Client: My target is a bacterial DUF1311 domain-containing protein: MISRVIFGLAAGLLVFSNVNARAADDVGVPECDRFITSYETCVTTRAPAAQRPVLTQQIAQMRSQWKALAANPQTRAQLQQACTMQAEQMKQAMAPMGCTF

My starting design is a 78-residue minibinder: DEEEEKEEKKFEILQIRLQIFNEILRDAARARLSPREIRRLARRFTEKFRRILKEKGIGEEFAEKSVNFIQQIFAQLA

Folding the sequences together gives this model.
Amino acid sequence: MISRVIFGLAAGLLVFSNVNARAADDVGVPECDRFITSYETCVTTRAPAAQRPVLTQQIAQMRSQWKALAANPQTRAQLQQACTMQAEQMKQAMAPMGCTF
Amino acid sequence: DEEEEKEEKKFEILQIRLQIFNEILRDAARARLSPREIRRLARRFTEKFRRILKEKGIGEEFAEKSVNFIQQIFAQLA
Repeated sequence: MISRVIFGLAAGLLVFSNVNARAADDVGVPECDRFITSYETCVTTRAPAAQRPVLTQQIAQMRSQWKALAANPQTRAQLQQACTMQAEQMKQAMAPMGCTF
Repeated sequence: DEEEEKEEKKFEILQIRLQIFNEILRDAARARLSPREIRRLARRFTEKFRRILKEKGIGEEFAEKSVNFIQQIFAQLA
């Protein structure tokens, strides 16, 4: 009984620390997460190598900003609509660069 | 390479466009603006975008196309 502890006490703490990062990165709005995934793929596969670090940093800042908007019920609906419309416009703008949405 | 430089410019413009879009979205959402107020806000920020593109030496025709994309997005929200 004591030996089963679960032991987990220390191991569990480490696991929690390692696992949280992934789940916390999503915006939590499907339209926004889809757009970010597509734009990130476009940057990593099509953008010139010299620009990728700056564009990746912008994506990280954008994800953080949109997460805060999604967590607020009063702003979530506006964000969802904006992401939907942004995806449609980006599809047209990024097709010449060889990116698909 | 001139082709790569042209692609770099396109990604740079897109980066700035997204920045302006995110600023408009943040301000509109925080203040819970009406569609009419969002359109006014978007016009102010697209004028800022136009100035930035001119400062970076981007041709006026290309700058105008980029501004129109932002205006279309926010007009459809309204």

Where does it sit?

Consultant: All structures and binding outcomes here are computed rather than measured. The binder's first helix lies along a mostly helical, largely hydrophobic site. Its Phe11 sits among target Cys42, Arg46, Ala47, Pro48, Leu55 and Met97, its Leu18 reaches target Phe35 and Tyr39, and its Asn22 hydrogen-bonds to target Trp66. Its third helix meets target Met85.

Client: Call the best design so far the parent. What happens with E4F, Q15M, L33H and I73H?

Consultant: Predicted affinity is much lower. Of the replaced residues, only Gln15 has substantial contacts, lying against target Leu55 with a backbone hydrogen bond to Gln58. The mutant cannot be placed reliably, and no single change can be blamed.

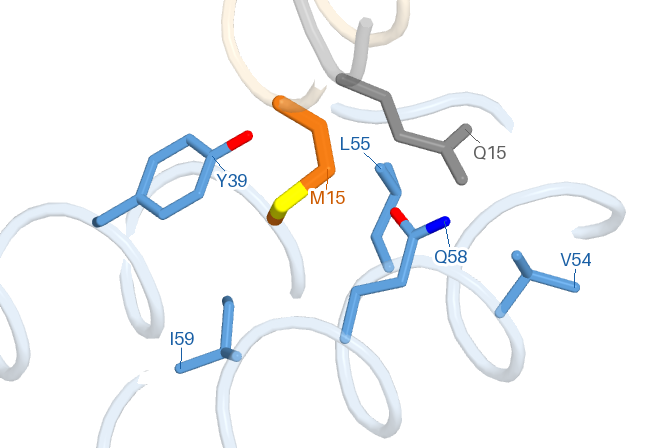
Q15M near target Val54, Leu55 and Gln58, with the old side chain gray, the new one orange and target residues blue. Each close-up shows one of several predicted models, with close polar atoms joined by dashes; a bond that most other predictions lack is treated as absent in the text.

Client: What about Q15I, Q19S, L25F and L77N?

Consultant: This mutant underperforms in silico. It alters Gln15 again and enlarges Leu25, which rests on target Leu69 and Ala82. Its placement is uncertain, so contacts cannot explain the loss.

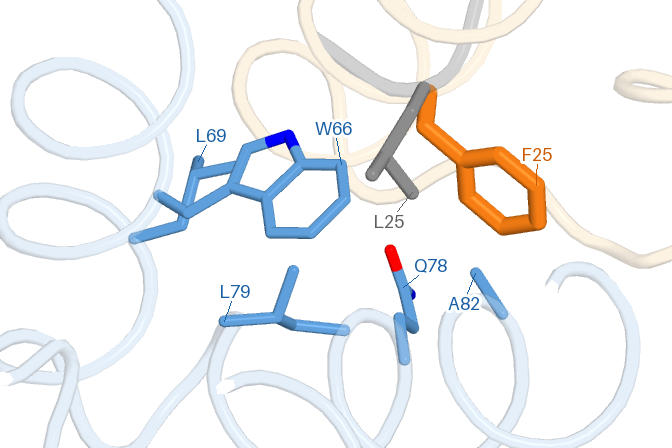
L25F overlaid on the parent's pose, near target Trp66, Leu69 and Ala82.

Client: And Q15L alone?

Consultant: The modelled interface deteriorates sharply, leaving no dependable binding arrangement. Leucine is branched and lacks an amide, so glutamine's shape or polarity may matter beside target Leu55 and Gln58.

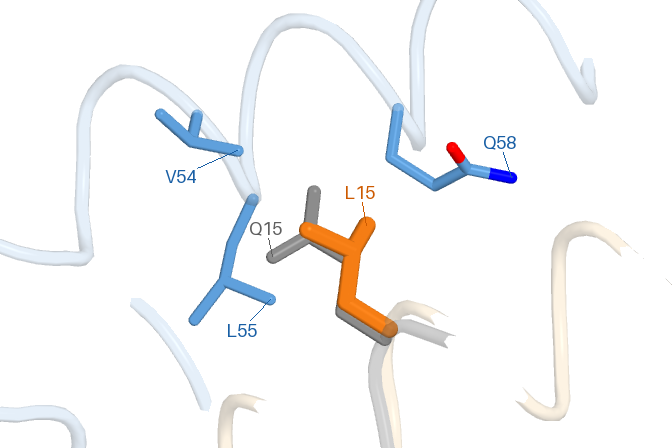
Q15L beside target Val54, Leu55 and Gln58.

Client: How do F11L, R17Q, L25M and R32Y fare?

Consultant: Predicted affinity is far lower. Shrinking the well-surrounded binder Phe11 plausibly costs packing, but the changes come together and the mutant's position is unresolved.

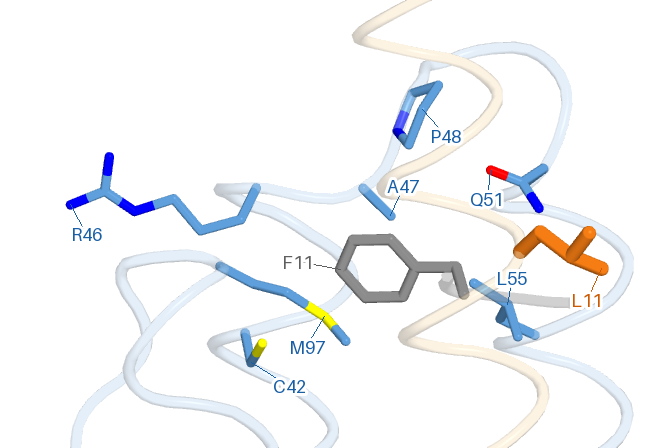
F11L overlaid on the parent's pose, among target Cys42, Pro48, Leu55 and Met97.

Client: What does F11W do?

Consultant: The modelled interface improves, and this mutant becomes the parent. Tryptophan keeps phenylalanine's partners and adds target Val43 and Met94, suggesting that the larger ring fills the pocket more completely.

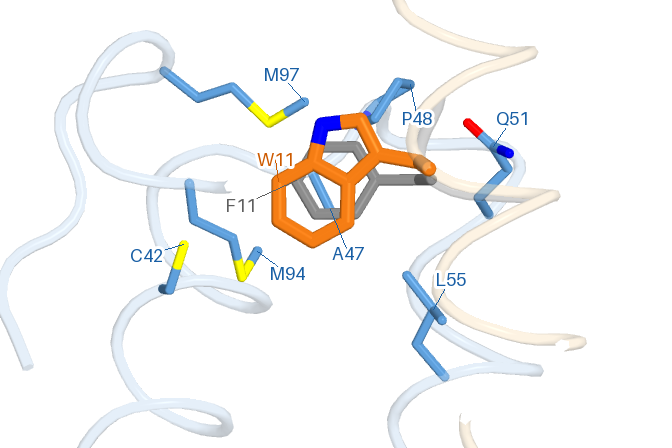
F11W among target Cys42, Leu55, Met94 and Met97.

Client: And K10Q, W11M and R26Y?

Consultant: Predicted affinity is lower. Binder Gln10 still meets target Met97, and binder Tyr26 adds target Leu69, but methionine at 11 loses target Cys42, Val43, Arg46 and Pro48. The missing ring is the likeliest cause, though it is not isolated.

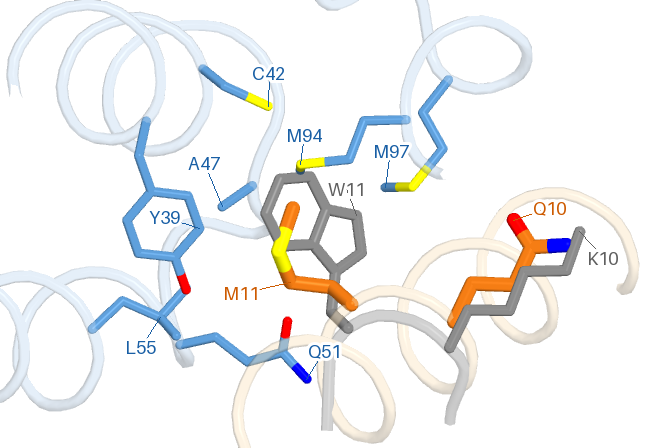
W11M and K10Q near target Cys42, Leu55 and Met97.

Client: What about L14I, A29L, R30G and S66T?

Consultant: The mutant outperforms the parent in silico, and all four changes carry forward. Binder Ile14 adds target Tyr39 and Ala93. In the binder's loop, Leu29 reaches target Leu69, Thr75, Gln78 and Leu79, where alanine only grazed Leu69, while Gly30 gains a backbone hydrogen bond to target Gln78. Binder Thr66 makes no lasting contact. The gain may be shared.

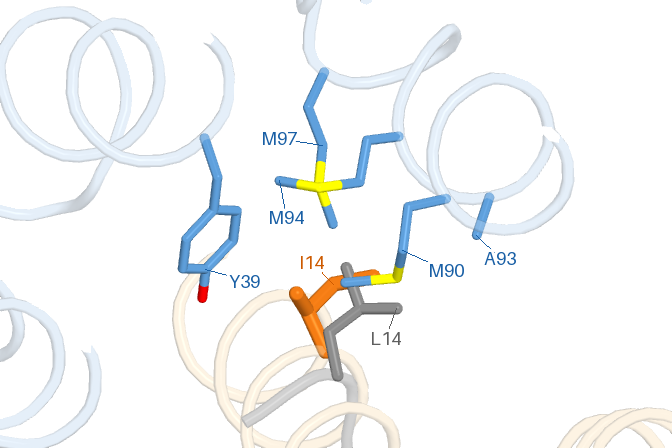
L14I beside target Tyr39, Met90, Ala93 and Met94.

Client: How about R17Y, L18G, F21T and F69L?

Consultant: The modelled interface deteriorates greatly. Glycine at 18 gives up target Phe35 and Tyr39, threonine at 21 gives up target Trp66 and Ala82, and leucine at 69 only brushes target Gln89. A hydrogen bond from binder Tyr17 to that glutamine apparently cannot repay so much lost packing.

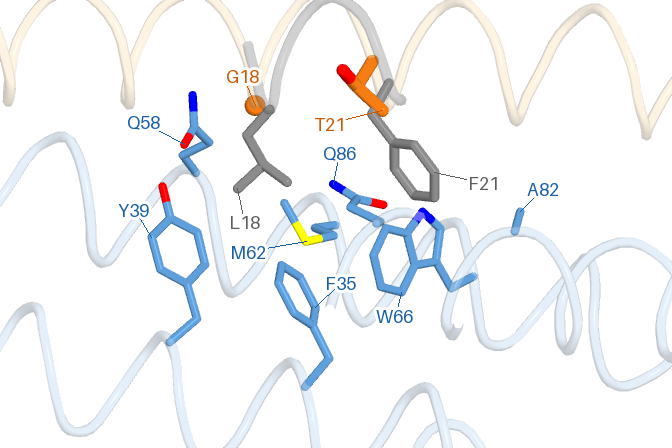
L18G and F21T near target Phe35, Tyr39, Trp66 and Ala82.

Client: And D1S, Q19N and I73F?

Consultant: Predicted affinity is higher, making this the parent. Binder Asn19 hydrogen-bonds to target Gln58, which glutamine hardly reached. On the binder's third helix, Phe73 covers target Ala82 as well as Met85. Either change could contribute, while binder Ser1 has no stable contact.

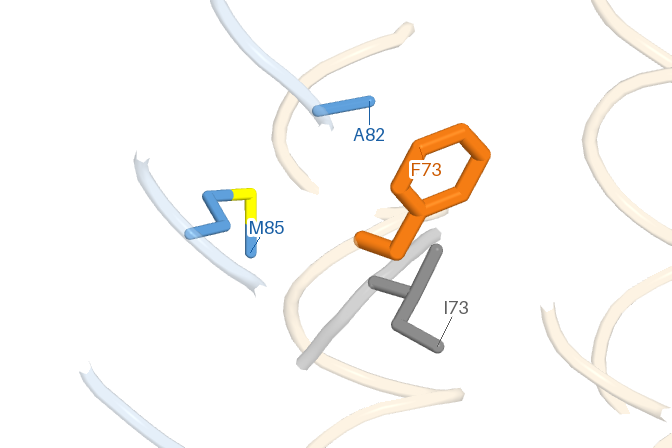
I73F beside target Ala82 and Met85.

Client: What does F73Y do?

Consultant: It underperforms in silico. The ring keeps target Ala82 but loses Met85, perhaps because the added hydroxyl suits this nonpolar patch poorly.

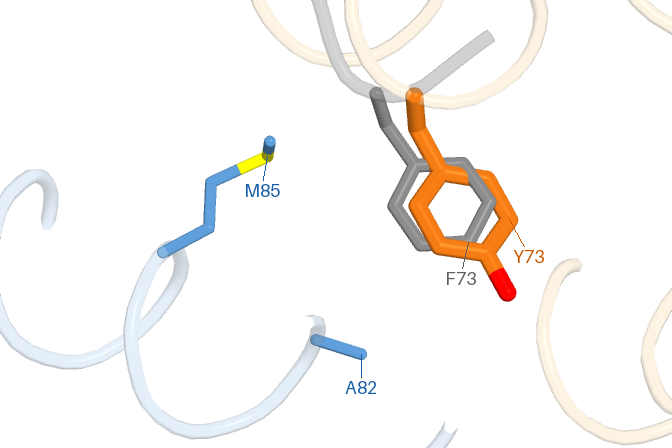
F73Y beside target Ala82 and Met85.

Client: What about K10R, L18Y and F73K?

Consultant: Predicted affinity is much lower. Binder Tyr18 gains target Ile59 but loses Gln86 and Met90, possibly being too bulky for leucine's place. Binder Lys73 forms a salt bridge with target Glu88 but leaves Ala82, and binder Arg10 keeps target Met97. Disturbed packing at 18, 73 or both seems likely.

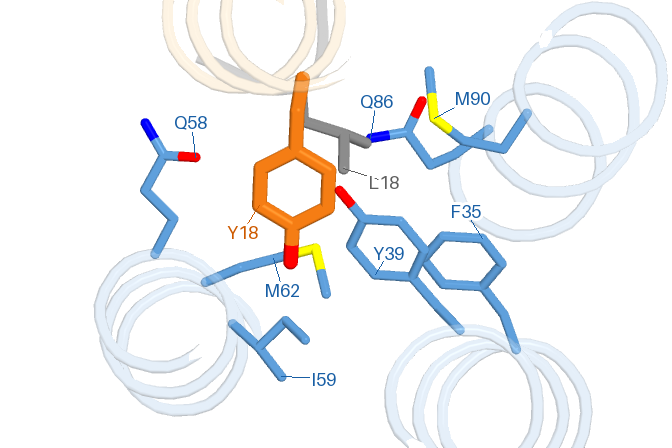
L18Y among target Phe35, Tyr39, Ile59 and Met90.

Client: And N22S?

Consultant: The modelled interface improves, so the change is kept. Serine retains the hydrogen bond to target Trp66 and drops a backbone one to Gln65. The smaller side chain may let the helix settle, since binder Gln15 now lies against target Gln58 and binder Leu25 against target Leu79.

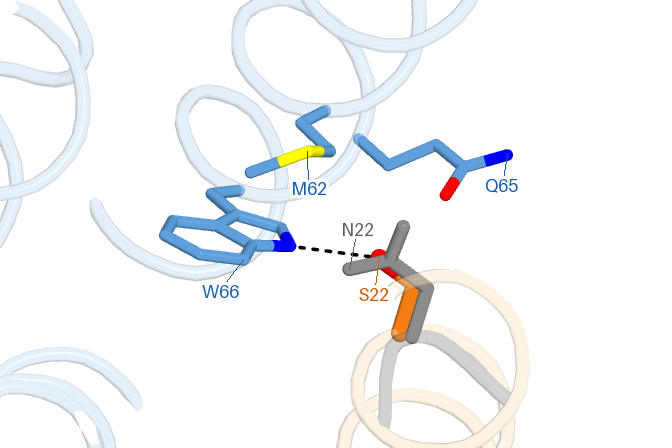
N22S near target Met62, Gln65 and Trp66.

Client: How do Q15L, Q72K and Q76K fare?

Consultant: Together they underperform in silico. Binder Leu15 keeps the backbone hydrogen bond to target Gln58 but loses Val54. Binder Lys72 loses a hydrogen bond to target Gln89, while binder Lys76 leans on target Met85. The earlier result for Q15L makes it the main suspect.

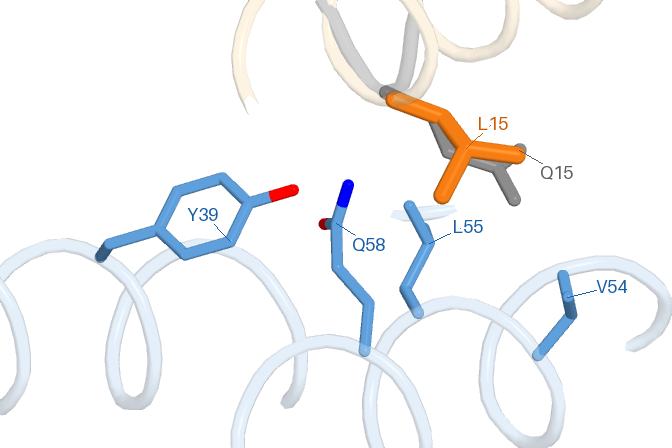
Q15L near target Tyr39, Val54, Leu55 and Gln58.

Client: And Q76K alone?

Consultant: Predicted affinity is about the same, and the parent stays. Its Gln76 only skims target Met85, so there seems little to lose when lysine makes no regular contact.

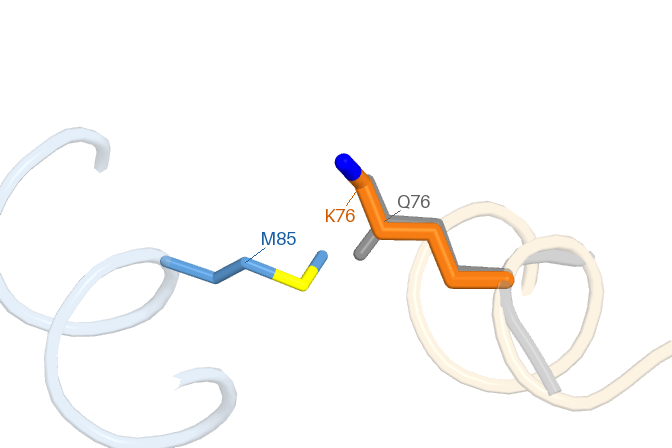
Q76K near target Met85.

Client: What about K10F, A75R and Q76K?

Consultant: The mutant roughly ties the parent in silico and is not kept. Binder Phe10 touches target Met94 as well as Met97, while the other two positions stay clear. Extra contact brings no evident benefit here.

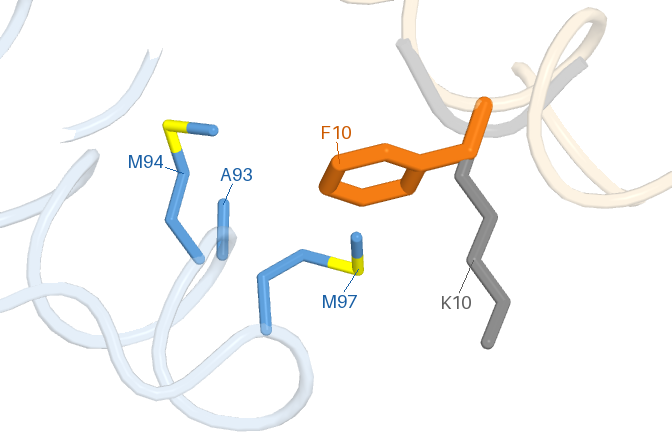
K10F near target Ala93, Met94 and Met97.

Client: And E8S, W11Y, L25M and F73V?

Consultant: The modelled interface deteriorates severely. Binder Tyr11 loses target Val43, Arg46, Met94 and Cys99, binder Met25 leaves target Trp66 and Leu69, and binder Val73 falls out of contact. Serine at 8 still hydrogen-bonds to target Gln51 but loses Pro48. These losses probably add up.

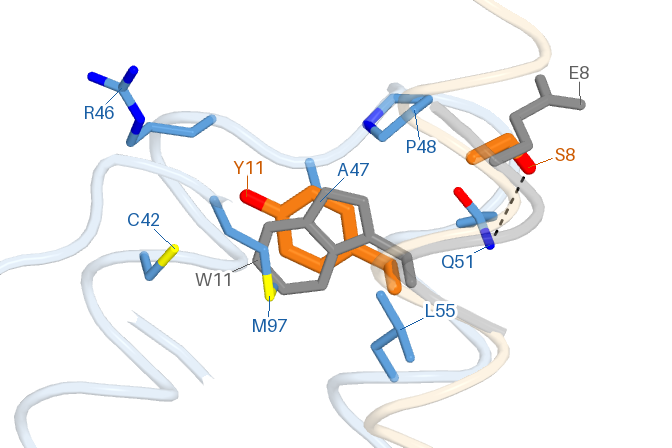
W11Y and E8S near target Arg46, Pro48, Gln51 and Met97.

Client: What does R17I do?

Consultant: Predicted affinity is lower. The parent's Arg17 hydrogen-bonds to target Gln86 and lies along Met90. Isoleucine loses the bond and most of that packing, presumably for lack of reach and a polar tip.

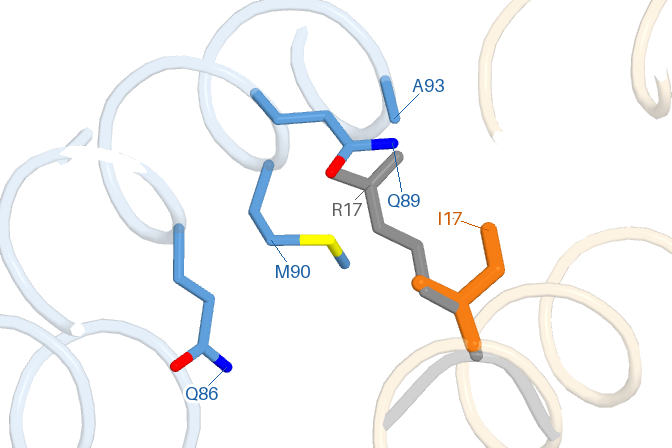
R17I near target Gln86, Gln89 and Met90.

Client: And Q72K alone?

Consultant: The modelled interface holds about level, so the parent stays. Lysine keeps target Met85 but drops the hydrogen bond to Gln89, which therefore looks dispensable. With Q76K also neutral, this further implicates Q15L in the mutant combining all three.

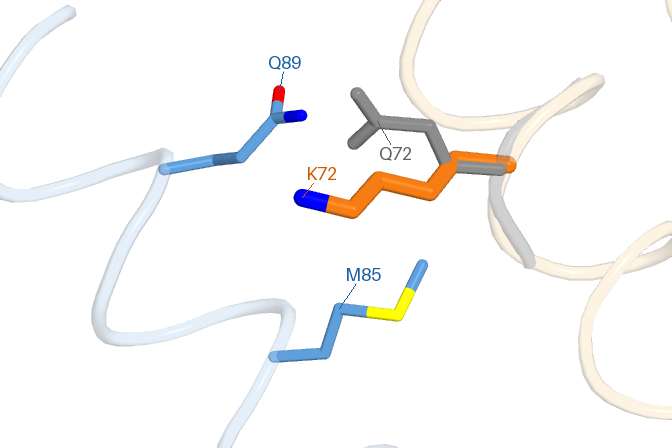
Q72K beside target Met85 and Gln89.

Client: Which design is best overall?

Consultant: The one carrying D1S, F11W, L14I, Q19N, N22S, A29L, R30G, S66T and I73F. It far outperforms the start in silico, with a confidently predicted interface: SEEEEKEEKKWEIIQIRLNIFSEILRDALGARLSPREIRRLARRFTEKFRRILKEKGIGEEFAEKTVNFIQQFFAQLA

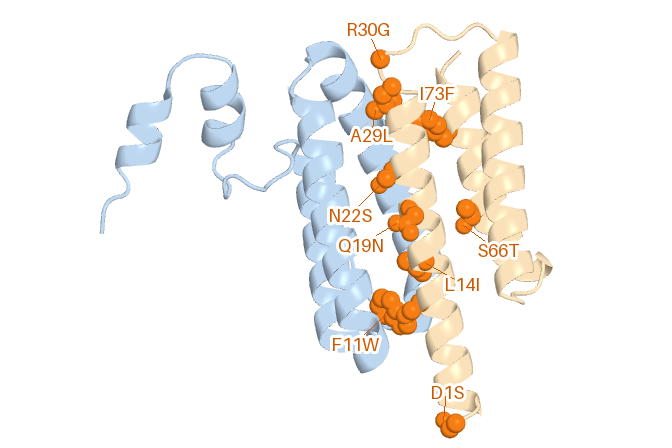
The final complex, with the target pale blue, the binder pale orange and side chains that differ from the start as orange spheres.

Client: What does this target want from a binder?

Consultant: The predictions favor a hydrophobic face on the binder's first helix, with Trp11 filling the pocket, followed by Ile14, Leu18, Phe21 and Leu25. The binder's loop adds Leu29 and Gly30, and its third helix sets Phe69 and Phe73 against target Met85. Among these, only positions 11 and 73 are supported by single changes.

They also favor polar binder residues alongside that face: Gln15 and perhaps Asn19 by target Gln58, a long Arg17 toward target Gln86, and a small Ser22 at target Trp66. Binder positions 72 and 76 each tolerate lysine. The predictions argue against smaller residues at 11, leucine at 15, isoleucine at 17 and tyrosine at 73, and, less certainly, against resizing Leu18, shrinking Phe21 or removing the ring at 73.